Student: The target is an ML domain-containing protein from Caerostris: MYFVGILFSLFVIYAAAEKVPFIPCRDSTSVLGVAIHPCNSLDIEGWRTCVVSRQTVIRVQAAVLPPFDALNLETVASASVNNHLIHLPHSGINPCVENIMPSCPLIKDEMYIFTFHFNVLFYSPSVRMQILFIVRDKNTKMNLGCVKLPIMIDPES

The starting design is a 93-residue minibinder: DEEELEEAFKSAEALQQHIDKIVAAADQAFEMAEDDDDPEERAIEKKFLKLKKIAEKRKKKGGSFGKKSLKLLRKLRKLYTKLVKKKFKKNAQ

Computed backbone of the complex, before any changes:
């Protein structure tokens, strides 16, 4: 049983997630890089923007070096569209359940990979937006990772 | 910080679980965004695979705790950190 699962995963070609430019939040330098798959990265009005297709699942991965130890974590996810903030469904989840490698707890100065999957809904508007994504200590609200990601929904999708 | 990490390794089972998690994280990191013909990345992968085989042999023999296993974990973690930093060169704007 385990060999069948492993072999199937090995034959599924994991298209490499594209490293994307991100905008670090003012108070956070813990995110070392972000990668998104699939992503068509284009310059839109001077901003390098990831263009994604409707009805796809995008995988967002971030390499994080925590600035402090943390046991209890939560996520905040929102999109800024024309200065309006839209709450995204990943807000409030505990990323330690399945989104952090190797595992929680987070230990200061140890390397972690955060992985999240987003469904791009068929009715998503084709506007440029900025995704704010935060992982923070649930009790203190101090950020362990914070990025802003320029995203646009492909109008031809 | 470091004291919490070493406390987590005070049992052979906890140490082996941590080794297994680092191995799994490194395997996934090799599948992330990569540069095809980077010799340094290939060298890191080769060293990781050698250490992975050593970890598997020690697990099968039942002698997977002690100073040698802690040293193995530290080497694996160092390679994992180097690999992830290389694959995710800071790309902030």
């Amino acid at each position: 049983m385990y060999f069948v699962g492993i072999l199937f995963s090995l034959f599924v070609i994991y298209a490499a997630a594209e490293k994307v430019p991100f905008i670090p939040c003012r108070d956070s330098t813990s995110v070392l890089g972000v990668a998104i798959h699939p992503c068509n990265s284009l310059d839109i009005e001077g901003w390098r923007t990831c263009v994604v297709s409707r009805q796809t699942v995008i995988r967002v991965q971030a390499a994080v070096l925590p600035p402090f130890d943390a046991l209890n974590l939560e996520t905040v996810a929102s999109a800024s569209v024309n200065n309006h903030l839209i709450h995204l469904p990943h807000s409030g989840i505990n990323p330690c359940v399945e989104n952090i490698m190797p595992s929680c707890p987070l230990i200061k100065d140890e390397m972690y990979i955060f992985t999240f999957h987003f469904n791009v809904l068929f009715y998503s508007p084709s506007v440029r937006m900025q995704i704010l994504f935060i992982v923070r200590d649930k009790n203190t609200k101090m950020n362990l990772g914070c990025v802003k990601l320029p995203i646009m929904i492909d109008p031809e999708s | 910080d470091e004291e919490e990490l070493e406390e987590a390794f005070k049992s052979a089972e906890a140490l082996q679980q941590h080794i297994d998690k680092i191995v799994a994280a490194a395997d996934q990191a090799f599948e992330m965004a990569e540069d095809d013909d980077d010799p340094e990345e290939r060298a890191i992968e080769k060293k990781f695979l050698k250490l992975k085989k050593i970890a598997e042999k020690r697990k099968k023999k039942g002698g997977s705790f002690g100073k040698k296993s802690l040293k193995l974990l530290r080497k694996l973690r160092k390679l994992y950190t180097k690999l992830v930093k290389k694959k995710f060169k800071k790309n902030a704007q």

Where do they meet?

Tutor: Binder helix 1 lies against the target loop at Met101, Pro102 and Ser103. Helix 3 covers target Glu110, Met111 and neighbouring strands, while the binder's tail follows target Val20 to Pro24. All structures and outcomes here are computed, with nothing measured in a laboratory.

Student: Is Ala25→Tyr in the binder worth pursuing?

Tutor: No, it is predicted to bind worse. Ala25, in helix 1, rests against target Pro102, and with tyrosine no reliable pose emerges. The ring is probably too bulky for that space.

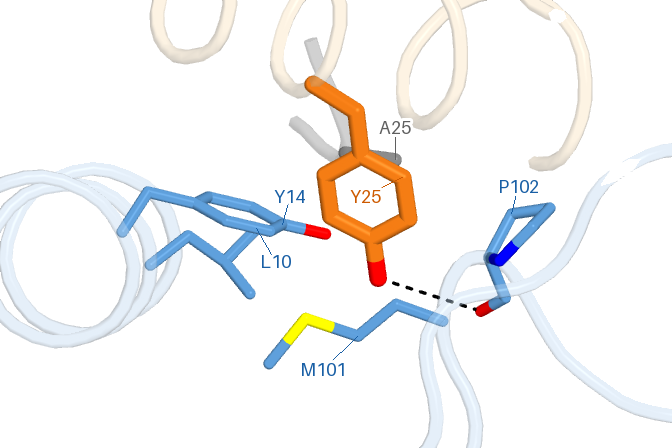
Ala25→Tyr, with the old side chain gray, the new one orange, and target residues, including Met101 and Pro102, blue. Each close-up shows one of several predicted models, with close polar atoms joined by dashes; a bond that most other predictions lack is treated as absent in the text.

Student: How would you classify Asn91→Trp?

Tutor: As affinity-reducing, by prediction. Asn91, in the tail, hydrogen-bonds to the backbone of target Val20 and touches Phe22. The variant's placement is uncertain, but tryptophan may be unable to reproduce the small amide's bond.

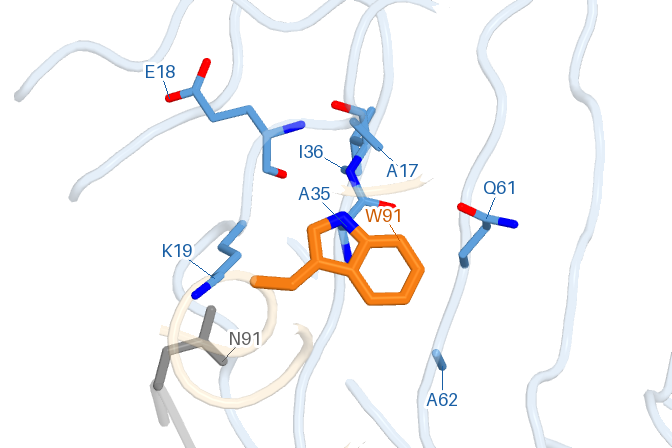
Asn91→Trp laid onto the earlier pose, near target Glu18, Lys19 and Ala35.

Student: Could Asp1→Glu cost the binder some grip?

Tutor: No, the modelled grip stays about the same. The terminal aspartate grazes target Ile107, whereas glutamate sits near the like-charged target Asp69. Binder Tyr80 also gains contact with target Pro102. A mobile chain end may tolerate the repulsion.

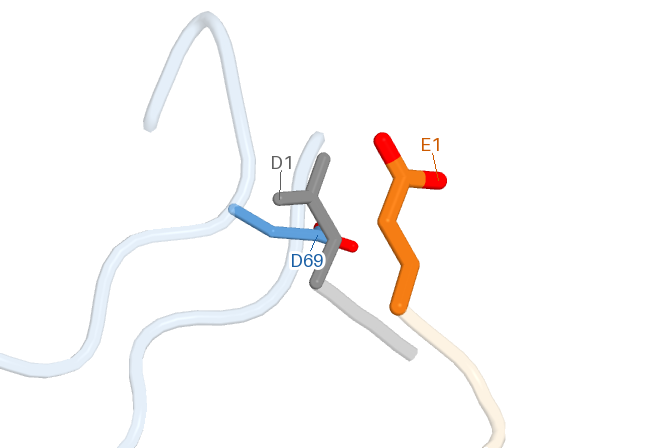
Asp1→Glu near target Asp69, with the old binder laid onto the new pose.

Student: What does Phe88→Ile do to binding?

Tutor: It impairs predicted binding. Phe88, in helix 3, lies across target Gly33, Val34, Ala35 and Ala63, and isoleucine yields no dependable pose. These mostly small strand residues plausibly form a shallow surface that suits a flat ring.

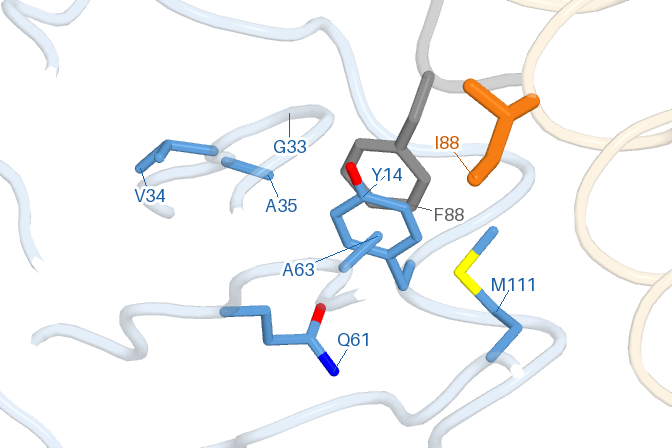
Phe88→Ile with target Gly33, Val34, Ala35 and Ala63.

Student: Is Val84→Tyr worth pursuing?

Tutor: No, it is expected to bind worse. Val84, in helix 3, sits against target Met111, and the tyrosine design cannot be placed with confidence. Crowding is a possible cause.

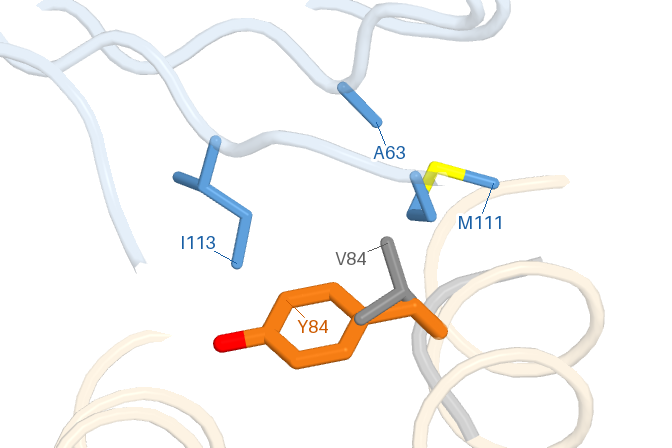
Val84→Tyr laid onto the earlier pose, near target Ala63, Met111 and Ile113.

Student: How does Val84→Met classify?

Tutor: As affinity-reducing in the prediction, again with no trustworthy pose to replace valine's contact with target Met111. Since a flexible chain and a ring both fare worse, the position seems to need compactness.

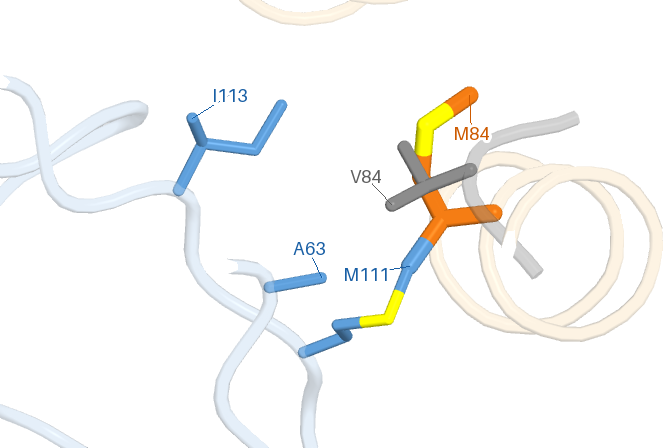
Val84→Met with target Ala63, Met111 and Ile113.

Student: Could Phe88→Leu cost some grip?

Tutor: Yes, the computed grip loosens, and the pose is uncertain. Leucine, like isoleucine, is hydrophobic, so the ring's size and shape probably matter for covering target Gly33 and Ala63. The starting sequence remains the working design.

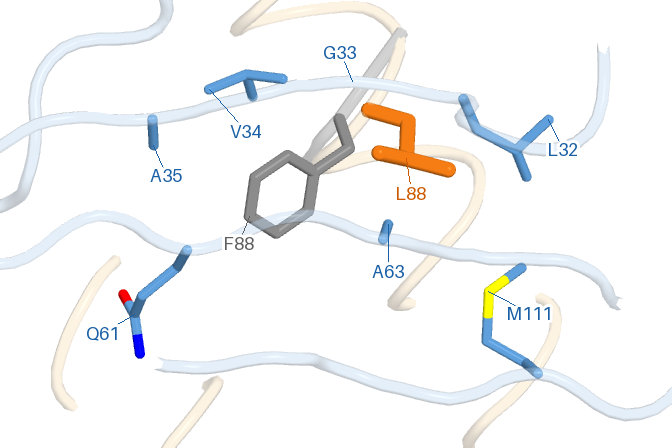
Phe88→Leu laid onto the earlier pose, near target Gly33, Ala35 and Ala63.

Student: Explain what Ala33→Pro does.

Tutor: It greatly enhances predicted binding and joins the working design. This loop position trades contact with target Lys19 for Ala16 and Ala17. Binder Phe88 gains target Gln61 and Ala62, while binder Glu31 and Met32 lose target Tyr14 and Gln61, respectively. Proline restricts the backbone and may hold the loop in a shape that seats the binder better.

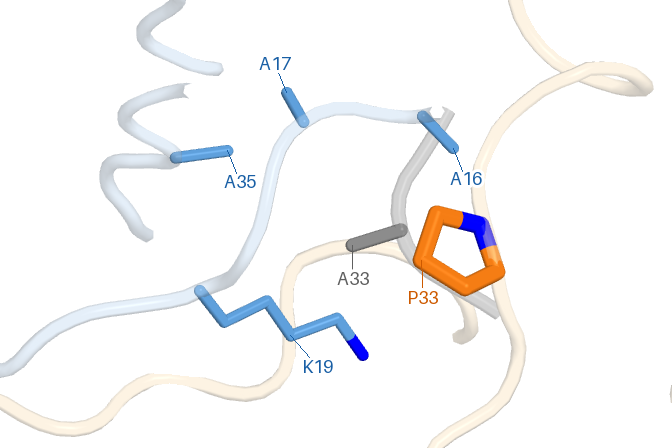
Ala33→Pro with target Ala16, Ala17, Lys19 and Ala35.

Student: Is Asp36→Pro worth adding to that?

Tutor: Yes, it is predicted to bind better, so it is kept. Neither residue at this loop position steadily touches the target. Binder Lys21 gains target Pro102, but binder Pro33 loses target Ala17, and Phe88 loses target Val34 and Ala62. These contacts don't explain the gain, though loop stiffening might.

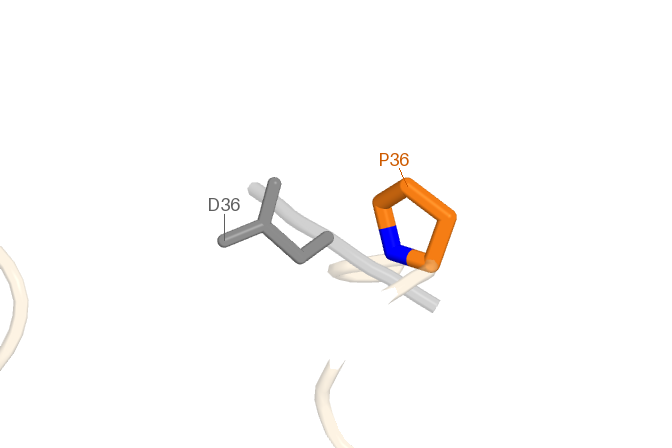
Asp36→Pro, with no target residue close enough to draw.

Student: How would you classify Ala8→Ile?

Tutor: As strongly affinity-reducing, by prediction. Neither side chain at this helix 1 position holds a target contact, yet the pose shifts. Binder Gln28 loses a hydrogen bond to target Gln61, and binder Lys21 and Met32 leave target Pro102 and Ala35, respectively. The larger, branched residue may disturb the binder's own fold.

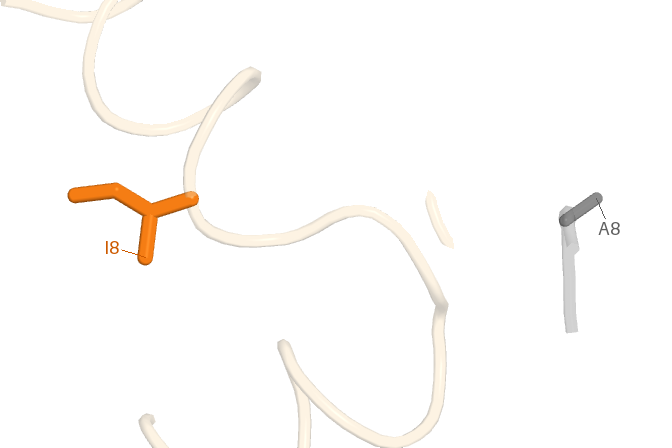
Ala8→Ile, with the old binder laid onto the new pose and no target residue nearby.

Student: Could Lys89→Gly cost some grip?

Tutor: No, the modelled grip tightens, and glycine joins both prolines in the working design. Just past helix 3, lysine only brushes target Leu32, and glycine brushes Lys19, Leu32 and Gly33. Binder Phe88 gains target Ala35, and binder Asn91 gains target Val20. Glycine's backbone freedom may help these neighbours settle.

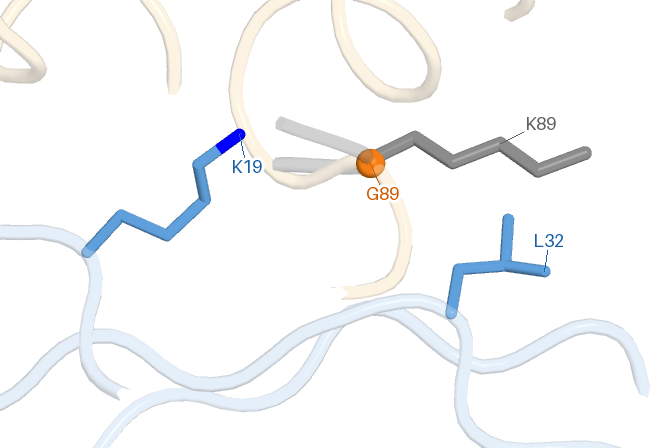
Lys89→Gly with target Lys19 and Leu32.

Student: What does Ala8→Ile do in this working design?

Tutor: It severely impairs predicted binding, still without steady target contact. Binder Lys21 gains a hydrogen bond to target Ser103 and Tyr80 reaches target Pro102, but binder Asn91 leaves target Pro21, and Gln28 again loses its bond to target Gln61. The harm appears indirect.

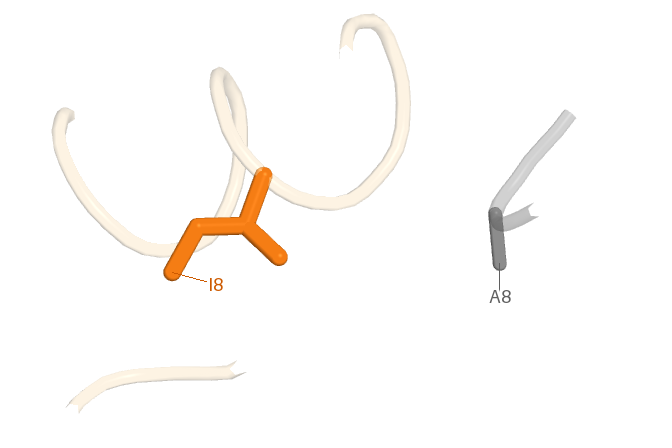
Ala8→Ile, with the old binder overlaid on the new pose and no target residue within drawing range.

Student: Is Leu79→Ala worth pursuing?

Tutor: Not for binding, which is predicted to be about unchanged, so it is not kept. Neither residue at this helix 3 position steadily meets the target, which may explain the tolerance. Binder Tyr80 picks up target Pro102 without evident benefit.

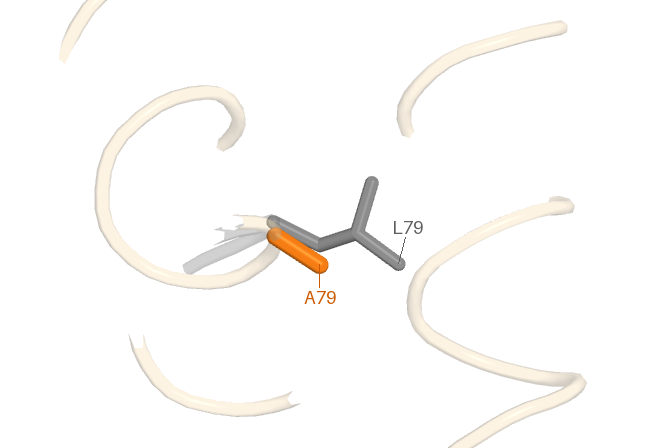
Leu79→Ala, with no target residue near enough to show.

Student: How does His18→Tyr classify?

Tutor: As neutral in the prediction, so histidine stays. His18, in helix 1, has no steady partner, whereas tyrosine reaches target Pro102. Binder Asn91 gains a hydrogen bond to the backbone of target Val34, but binder Ala25 loses Pro102. The changes may cancel.

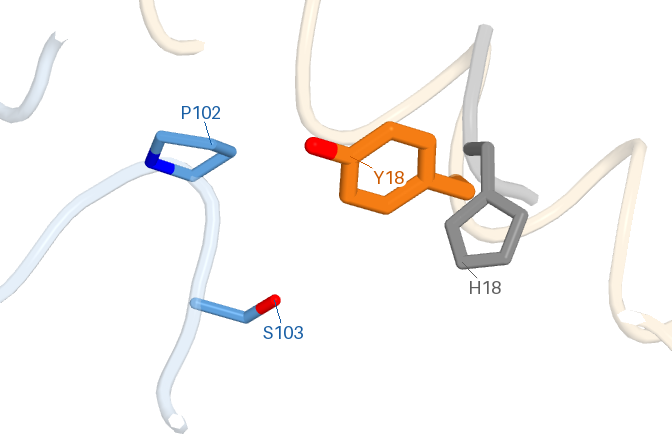
His18→Tyr with target Pro102 and Ser103.

Student: Could Ala92→Gln cost some grip?

Tutor: No, the expected grip stays much as before, and the working design is unchanged. Glutamine gives up this tail position's contact with target Pro24, while binder Tyr80 gains target Pro102. The alanine contact seems dispensable.

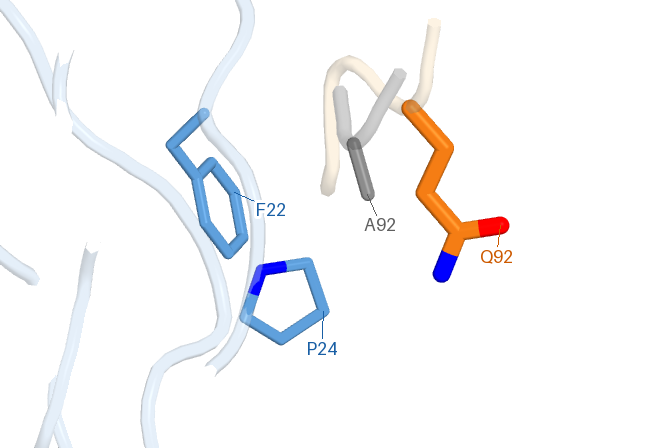
Ala92→Gln with target Phe22 and Pro24.

Student: Explain what Arg77→Gln does.

Tutor: It impairs predicted binding. Arg77, in helix 3, forms a salt bridge with target Glu110. Glutamine still touches Glu110 but carries no charge, and the pose changes. The charge pair probably helps position the helix.

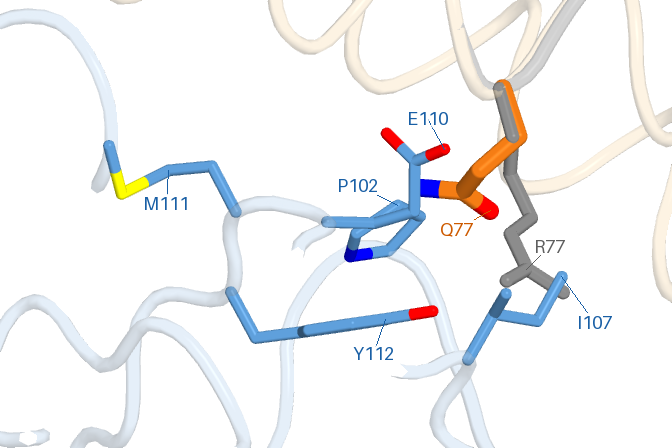
Arg77→Gln near target Glu110, Met111 and Tyr112, with the old binder laid onto the new pose.

Student: Which design is best overall?

Tutor: Ala33→Pro + Asp36→Pro + Lys89→Gly, which has a confidently modelled interface and is predicted to bind far better than the start.

Its sequence is: DEEELEEAFKSAEALQQHIDKIVAAADQAFEMPEDPDDPEERAIEKKFLKLKKIAEKRKKKGGSFGKKSLKLLRKLRKLYTKLVKKKFGKNAQ

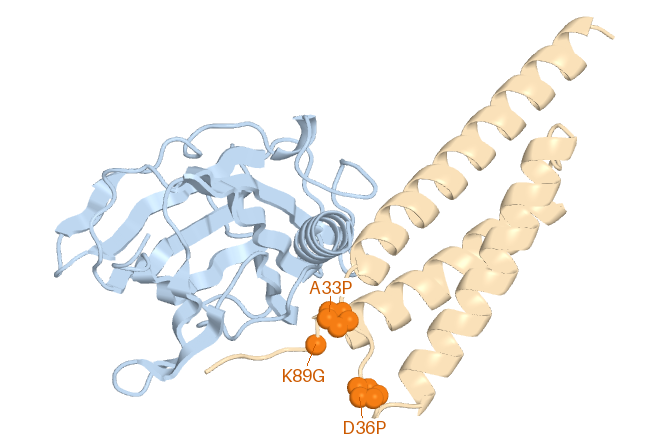
The final complex, with the target pale blue, the binder pale orange, and the substituted positions 33, 36 and 89 as orange spheres.

Student: What does this target want from a binder?

Tutor: The predictions favor an aromatic ring at binder position 88, over target Gly33, Ala35, Gln61, Ala63 and Ile113. They favor compact side chains at 84, against target Met111 and Ile113, and at 25, against target Met101 and Pro102. They also prefer a positive charge at 77, facing target Glu110, and asparagine over tryptophan at 91, beside target Val20.

Around those anchors, the predicted gains come from the binder's loops, with proline at 33 and 36 and glycine at 89. Avoid enlarging 25 or 84, making 88 aliphatic, neutralizing 77, or placing isoleucine at 8, even though that position lies outside the interface.